Edits to a minibinder against a GNAT family N-acetyltransferase

The target is a GNAT family N-acetyltransferase from an unclassified Mesorhizobium.

Target sequence: MMGLLGVEPLPAFPAGANSQLKLSHGAARAATYEDIVFLRRLYWSFRMDEMEPVPWPPELKWAFIDQQFDLQHRHYVARFSEADFLILLHGNEPIGRLYVDTAAEQWHVIDIGFLPQWRNLGKGQVMLKTIQRQARARSASVMLHVERRNVRAQALYRRLHFRETEAGDTHIQMQWTAS

Starting binder sequence: MSLKEKLEKAFDKYFDKIENVESESELIEVISANLPEILETLADEFDFDDIEDEQQEEVTEIYEEYIERKMKELS

Modelled complex:
Amino acid sequence: MMGLLGVEPLPAFPAGANSQLKLSHGAARAATYEDIVFLRRLYWSFRMDEMEPVPWPPELKWAFIDQQFDLQHRHYVARFSEADFLILLHGNEPIGRLYVDTAAEQWHVIDIGFLPQWRNLGKGQVMLKTIQRQARARSASVMLHVERRNVRAQALYRRLHFRETEAGDTHIQMQWTAS
Amino acid sequence: MSLKEKLEKAFDKYFDKIENVESESELIEVISANLPEILETLADEFDFDDIEDEQQEEVTEIYEEYIERKMKELS
Repeated sequence: MMGLLGVEPLPAFPAGANSQLKLSHGAARAATYEDIVFLRRLYWSFRMDEMEPVPWPPELKWAFIDQQFDLQHRHYVARFSEADFLILLHGNEPIGRLYVDTAAEQWHVIDIGFLPQWRNLGKGQVMLKTIQRQARARSASVMLHVERRNVRAQALYRRLHFRETEAGDTHIQMQWTAS
Repeated sequence: MSLKEKLEKAFDKYFDKIENVESESELIEVISANLPEILETLADEFDFDDIEDEQQEEVTEIYEEYIERKMKELS
């Protein structure tokens, strides 16, 4: 299996020992190493449209996307060792991911995303509202980062009363607090 | 000049312009957000149609090693 250095396997997901988020049975499950194939496919679906105009051979573009997935995965599991790494489900079928850290007073939605056919159906909004409701019950705020060019996600977060707290060159940090 | 030397020069042209990156986290975010632009910069320096299939794997390996070095410089 090719990893970041070509031969090392990807690290396992952490156990999420301090999770405070509770989701309905069948809405999500903990990611395992066997989910890496699905998560690569999901990640490709995040990146395909933006890479399409790049004048490179397709196989080379796919290889760079795979390397970027590996880099992100290693970084996420190393940095967010107490986070929940969840596979989002419809029925028994994986449809997306939700990575969320609830170990502190500020909850962190590290990543949330769906396969293309499951986008724009309200599922992201429902999930974020569930997170906000449970964060409110624990007197926690919720923080996330969103790419500057992701205008749709930004609009959704503003409708859910997230406010921009920092702006970087590529990403905007947004926060929600219960009133 | 070897493929590796050519690629690393092109990478240096892009990455030497990046400022205010102080951590591995920040580097990963910048790379992720700008991956198409990084690859377009490389395409301006190389005609990738002239690269054989076996060399394509070498390109990605060279990039991976380059990024690893950049991350180590920040740690």

All structures and outcomes below are a structural model's predictions, unverified by experiment.

Step 1. The binder's Ser25 grazes target His75 and Arg79. With aspartate in its place, is predicted binding worse than for the parent sequence, here the starting binder? Result: No, it is about equivalent, and the edit is not kept. Aspartate hydrogen-bonds to His75 and forms a salt bridge with Arg79, without evident benefit.

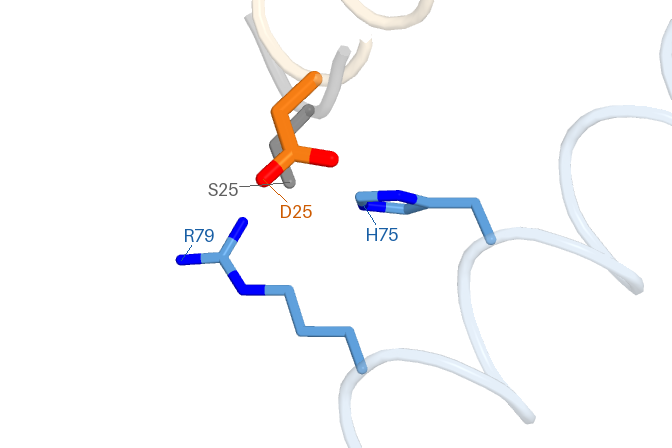
Aspartate (orange) in place of Ser25 (gray), with target His75 and Arg79 (blue). Only one of the repeated predictions is pictured each time, with dashes for its possible hydrogen bonds; the text goes by what most predictions agree on, which may be fewer bonds.

Step 2. Does proline in place of Tyr63, which rests against target Phe64, improve predicted recognition? Result: No, recognition worsens greatly. No reliable binding arrangement emerges, probably because proline disrupts the binder's third helix and removes an aromatic contact.

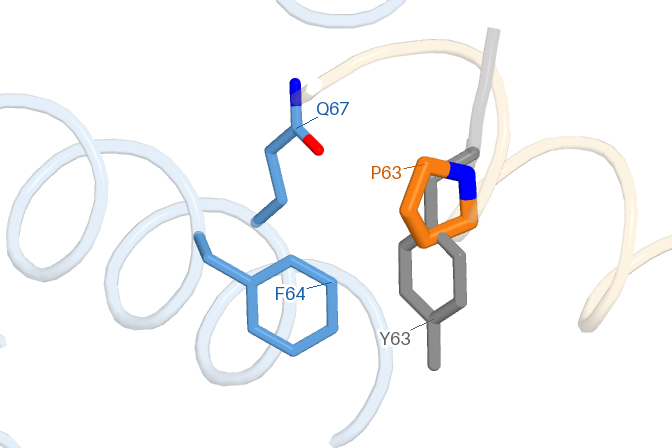
Proline in place of Tyr63, with target Phe64 and Gln67.

Step 3. Binder Ser32 has a backbone hydrogen bond with target Arg47, while Asp49 has no stable contact. Are aspartate in place of Ser32 and tyrosine in place of Asp49 expected to enhance or reduce affinity? Result: They are expected to reduce it sharply. The binder cannot be placed with confidence, so contacts cannot show which edit is responsible.

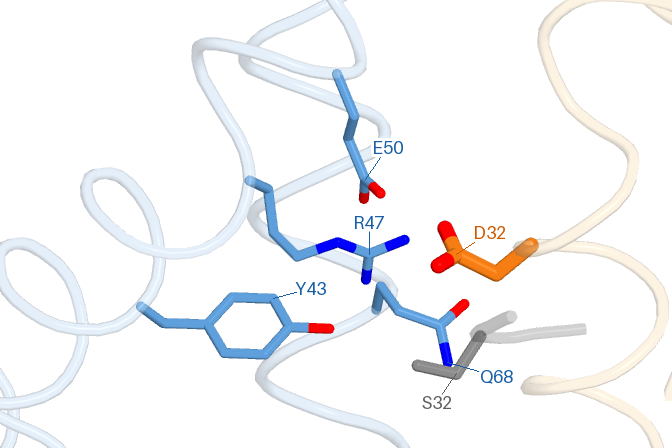
Aspartate in place of Ser32, overlaid on the parent's pose, with target Tyr43 and Arg47.

Step 4. Binder Ile31 brushes target Gln68, and Phe48, in a binder loop, lies against target Trp56 and Leu60. Do threonine in place of Ile31 and valine in place of Phe48 undermine the parent sequence? Result: Yes, predicted binding weakens. Threonine hydrogen-bonds to Gln68, but valine reaches only Trp56, and binder Ala43 leaves target Pro55. Neither edit can be blamed alone.

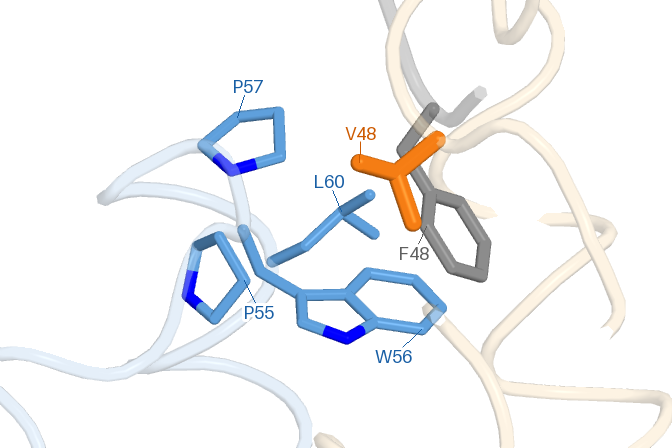
Valine in place of Phe48, with target Pro55, Trp56 and Leu60.

Step 5. In the binder's second helix, Ser25 grazes target His75 and Arg79, Glu29 grazes target His171, and Glu24 and Val30 lack steady contacts. Is predicted binding worse with proline in place of Glu24, aspartate in place of Ser25, arginine in place of Glu29 and serine in place of Val30? Result: No, it is better, and this becomes the parent sequence. Aspartate repeats its earlier bonds, while arginine lies against target His145 and His171, hydrogen-bonding to the former. Since aspartate alone changes little, the other edits probably contribute, perhaps through arginine's reach.

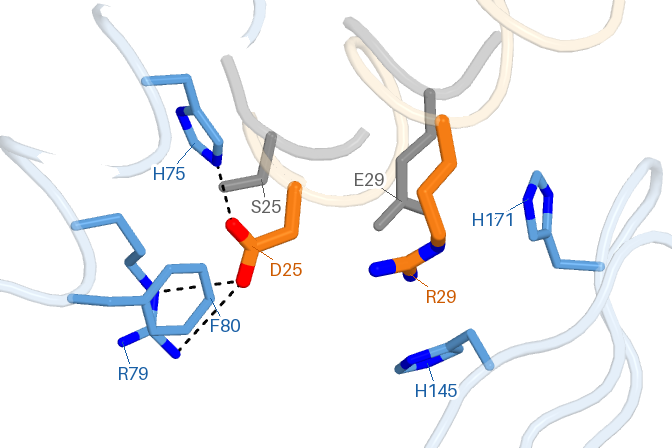
Aspartate and arginine in place of Ser25 and Glu29, with target His75, Arg79, His145 and His171.

Step 6. Does leucine in place of Thr60, which touches target Ala63 and Phe64 from the third helix, improve predicted recognition? Result: Yes, recognition improves, and the edit joins the parent sequence. Leucine keeps both contacts and also meets target Leu4 and Gln67, with a backbone hydrogen bond to the latter. Its longer aliphatic side chain likely fills this largely nonpolar patch better.

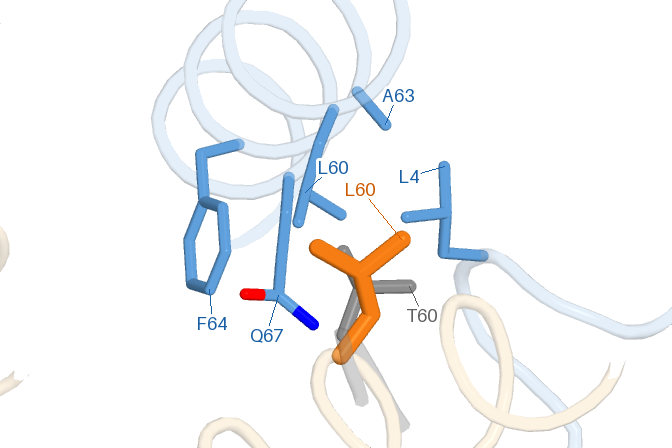
Leucine in place of Thr60, with target Leu4, Ala63, Phe64 and Gln67.

Step 7. Binder Ser32 retains its backbone hydrogen bond with target Arg47. Is aspartate in its place, alone this time, expected to enhance or reduce affinity? Result: It is expected to do neither, and is not kept. Aspartate adds a hydrogen bond to target Tyr43 and a salt bridge with Arg47, but repulsion from target Glu147 may cancel the gain.

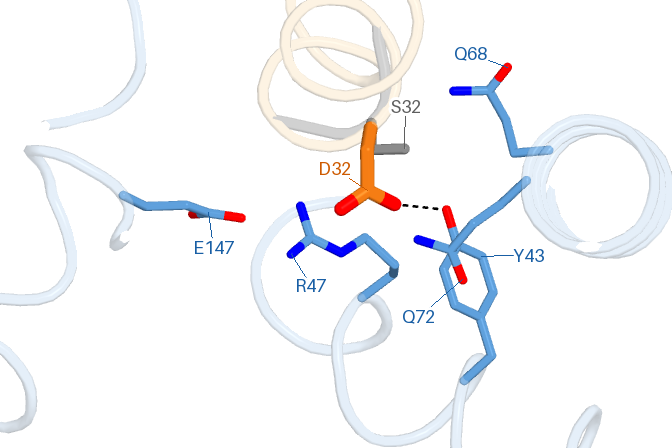
Aspartate in place of Ser32, with target Tyr43, Arg47 and Glu147.

Step 8. Binder Asp25 bonds with target His75 and Arg79, and Arg29 engages target His145 and His171. Do asparagine in place of Asp25 and glutamine in place of Arg29 undermine the parent sequence? Result: Yes, predicted binding falls steeply. Both neutral amides still touch the target, but the Arg79 salt bridge and the His145 hydrogen bond vanish, a plausible joint cause.

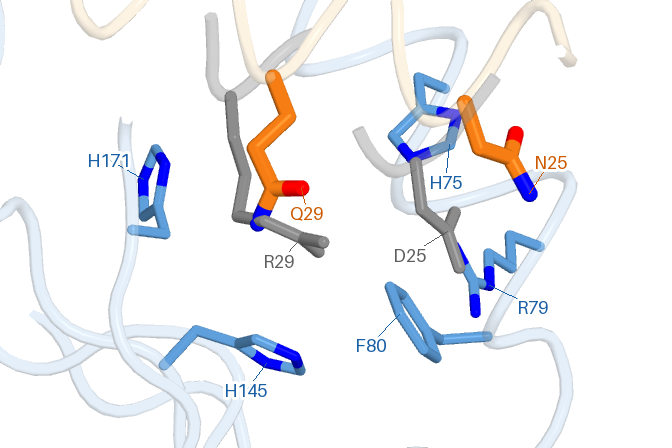
Asparagine and glutamine in place of Asp25 and Arg29, with target His75, Arg79, His145 and His171.

Step 9. Binder Leu35 nestles among target Met51, Phe64, Ile65 and Gln68; binder Glu68 has no stable contact. Is predicted binding worse with isoleucine in place of Leu35 and aspartate in place of Glu68? Result: Yes, it is worse. Isoleucine gains target Arg47 but loses Met51 and Gln68, while aspartate stays unengaged. Branching nearer the backbone may fit this site poorly.

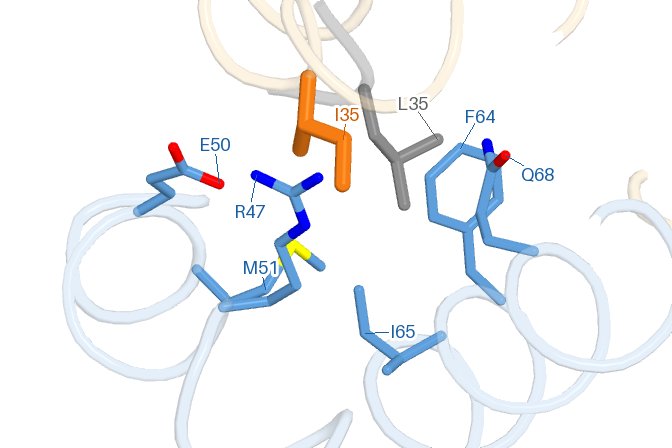
Isoleucine in place of Leu35, with target Arg47, Met51, Phe64 and Ile65.

Step 10. Binder Ser30 skims target Thr170, Phe48 meets target Trp56, and binder Leu60 and Tyr63 share target Phe64, the tyrosine also hydrogen-bonding to target Gln68. Does predicted recognition improve with glutamine, valine, phenylalanine and serine in place of Ser30, Phe48, Leu60 and Tyr63, respectively? Result: No, it worsens greatly. The binder shifts, phenylalanine reaches Trp56, valine disengages and serine makes only glancing contacts. Redistributing bulk around Phe64 may be responsible.

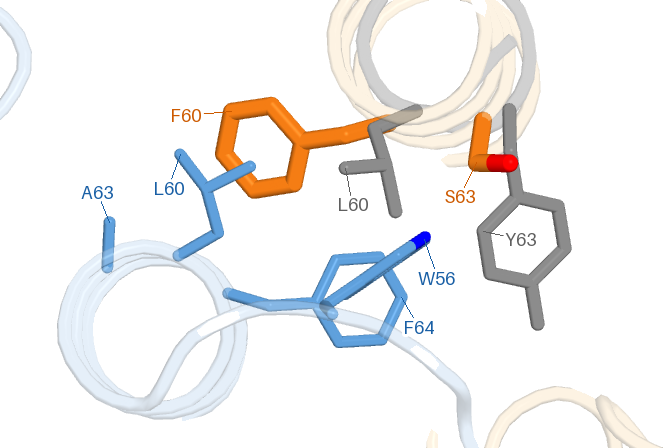
Phenylalanine and serine in place of binder Leu60 and Tyr63, the parent overlaid on the new pose, with target Trp56 and Phe64.

Step 11. Binder Ser32 shares a backbone hydrogen bond with target Arg47, and Glu65 lacks a steady partner. Are phenylalanine in place of Ser32 and isoleucine in place of Glu65 expected to enhance or reduce affinity? Result: They are expected to reduce it. The ring meets target Tyr43, Arg47, Phe64, Ile65 and Gln68, but binder Leu35 loses the last two, suggesting competition for space. Isoleucine stays unengaged.

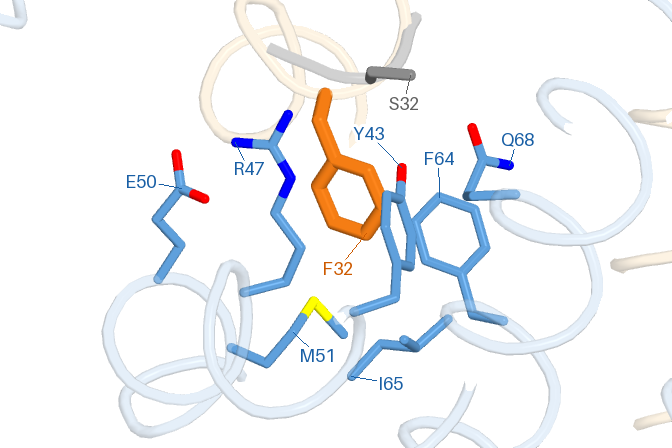
Phenylalanine in place of Ser32, with target Tyr43, Arg47, Ile65 and Gln68.

Step 12. Binder Ile18 brushes target Asp169, Glu57 brushes target Leu5, and Glu58 and Glu65 make no lasting contact. Do serine, alanine, glycine and aspartate in place of Ile18, Glu57, Glu58 and Glu65, respectively, undermine the parent sequence? Result: Yes, predicted binding declines. None of the new residues holds the target, so direct contacts explain little. Glycine may loosen the third helix.

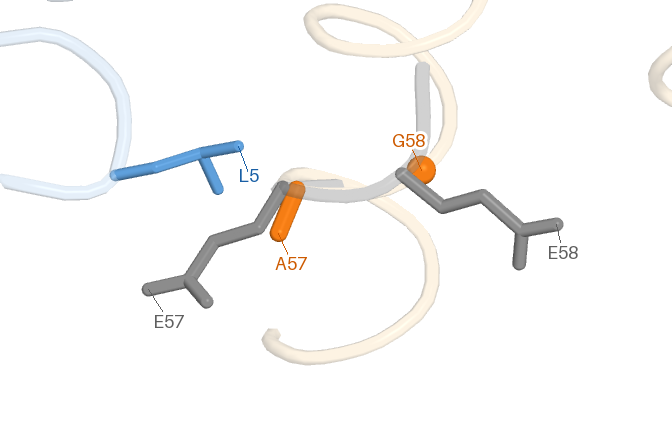
Alanine and glycine in place of Glu57 and Glu58, with target Leu5.

Step 13. Binder Leu42 rests on target Trp56. Lighter contacts link Glu40 to target Val54, Glu61 to target Leu5 and Gln67, and Glu64 to target Gln67, Leu71 and Arg74. Is predicted binding worse with isoleucine, asparagine, aspartate and tyrosine in place of Glu40, Leu42, Glu61 and Glu64, respectively? Result: Yes, far worse. Aspartate and tyrosine settle against Leu5, but isoleucine and asparagine lose touch with the target. Reduced nonpolar cover for Trp56 may contribute.

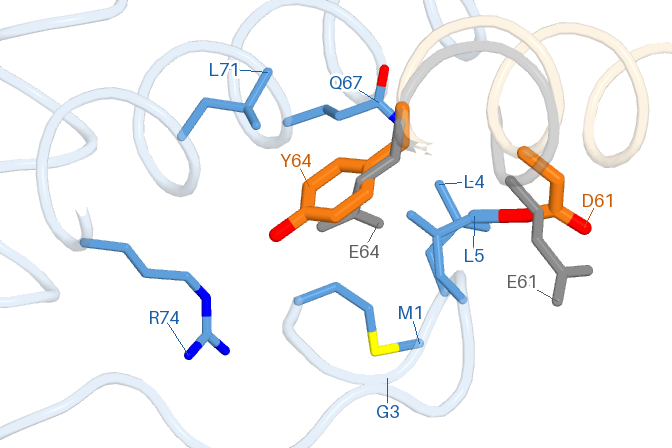
Aspartate and tyrosine in place of Glu61 and Glu64, with target Leu5, Gln67 and Leu71.

Step 14. Binder Glu64 skims target Gln67, Leu71 and Arg74, while Glu68 is unengaged. Do leucine in place of Glu64 and tryptophan in place of Glu68 improve predicted recognition? Result: No, it deteriorates sharply. Leucine meets Leu71, tryptophan finds no steady partner, and the binder shifts, losing hydrogen bonds to target Arg149 and Asp169. Removing negative charge near Arg74 might play a part.

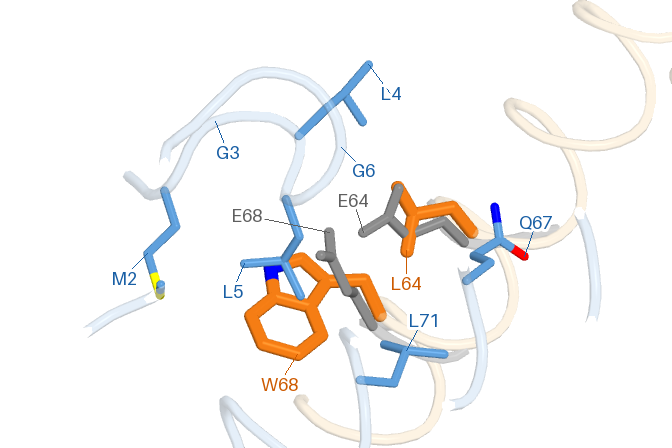
Leucine and tryptophan in place of Glu64 and Glu68, with target Leu4, Gln67 and Leu71.

Step 15. Binder Leu42 covers target Trp56, and Glu64 brushes target Gln67, Leu71 and Arg74. Are lysine in place of Leu42 and arginine in place of Glu64 expected to enhance or reduce affinity? Result: They are expected to reduce it greatly. Lysine leaves Trp56, and arginine only grazes Gln67 and Leu71. Lost packing and a positive charge near Arg74 could both matter.

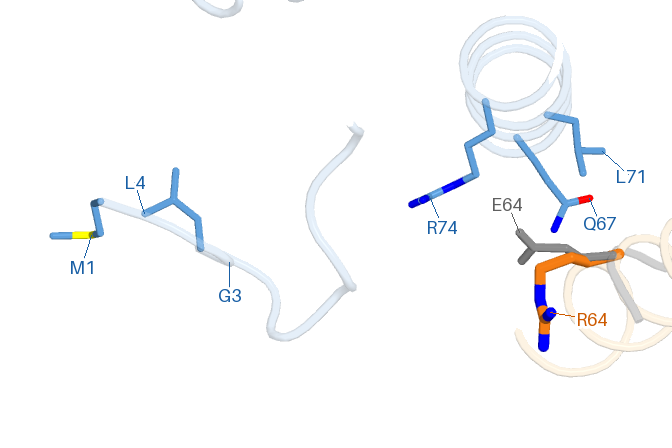
Arginine in place of Glu64, with target Gln67, Leu71 and Arg74.

Step 16. Binder Phe48 touches target Trp56, and binder Gln56 touches target Leu60. Do valine in place of Phe48 and lysine in place of Gln56 undermine the parent sequence's predicted binding? Result: No, they build on it, and both are kept. Valine retains Trp56, while lysine retains Leu60 and adds a salt bridge with target Glu59. That pairing plausibly helps, though lysine is not tested alone.

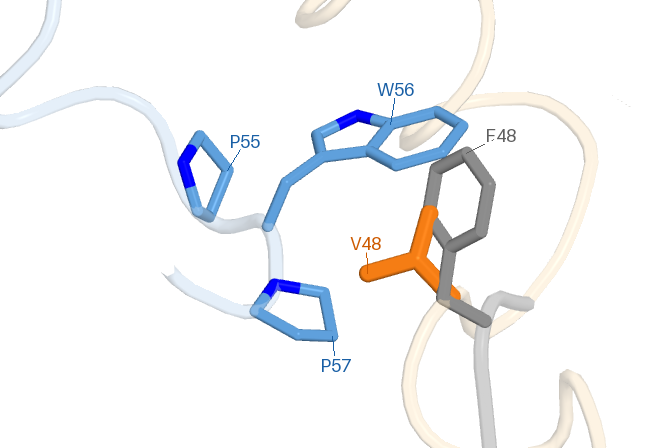
Valine in place of Phe48, with target Pro55, Trp56 and Pro57.

Step 17. Binder Ile18 skims target Asp169, Ile31 holds target Gln68, Glu37 forms a salt bridge with target Arg149, and Asp49 is unengaged. Is predicted binding worse with glutamine, valine, proline and glutamine in place of Ile18, Ile31, Glu37 and Asp49, respectively? Result: Yes, far worse. Gln18 and Val31 lie against their predecessors' partners, but the binder shifts and the salt bridge disappears. Proline may also distort the second helix.

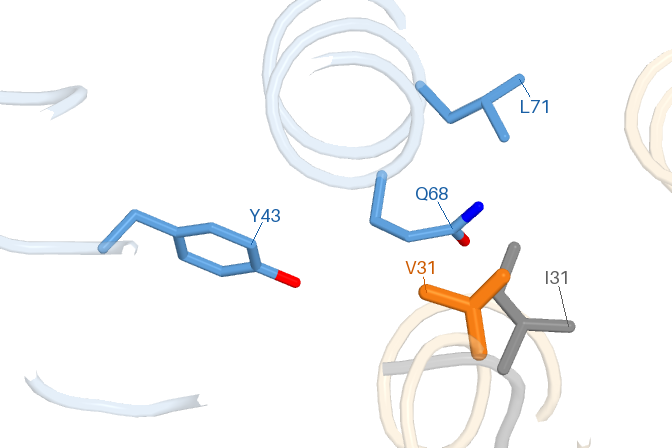
Valine in place of Ile31, with target Tyr43, Gln68 and Leu71.

The best design carries the edits of steps 5, 6 and 16. Its interface is confidently modelled, and it is predicted to bind far better than the starting binder.

Final sequence: MSLKEKLEKAFDKYFDKIENVESPDELIRSISANLPEILETLADEFDVDDIEDEQKEEVLEIYEEYIERKMKELS

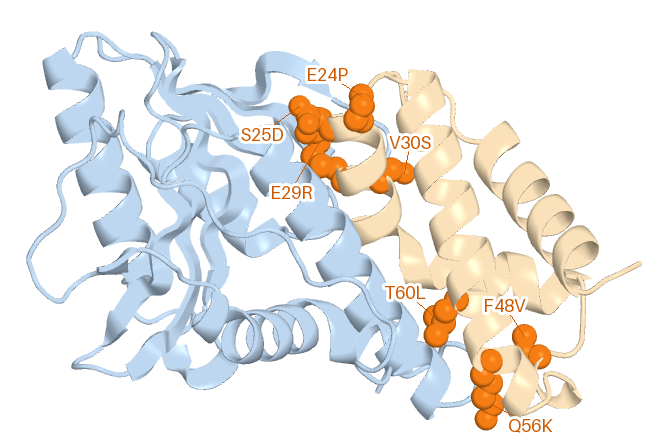
The final complex, with the target pale blue, the binder pale orange and side chains that differ from the start as orange spheres.

The predictions favor a nonpolar center on the binder's second and third helices. Binder Leu35, Pro36, Leu39, Leu42, Val59, Leu60 and Tyr63, helped by Val48 in the loop, cover the target surface around Met51, Val54, Trp56 and Phe64, while binder Ile28 meets target Leu71. Leucine at binder position 60 is the only edit shown to help by itself.

Around that center, they favor complementary polar side chains: binder Asp25 for target His75 and Arg79, Arg29 for target His145, Glu37 for target Arg149, Lys56 for target Glu59, and Glu64 for target Arg74. Support for these comes from combined edits, and a new salt bridge alone need not help. Small serine suffices at binder position 32.

The predictions disfavor proline at binder position 63. Less certainly, because the edits come in groups, they disfavor proline at 37, glycine at 58, bulky rings at 32 or 60, isoleucine at 35, polar residues at 42, serine at 63, neutral amides at both 25 and 29, and replacing Glu64.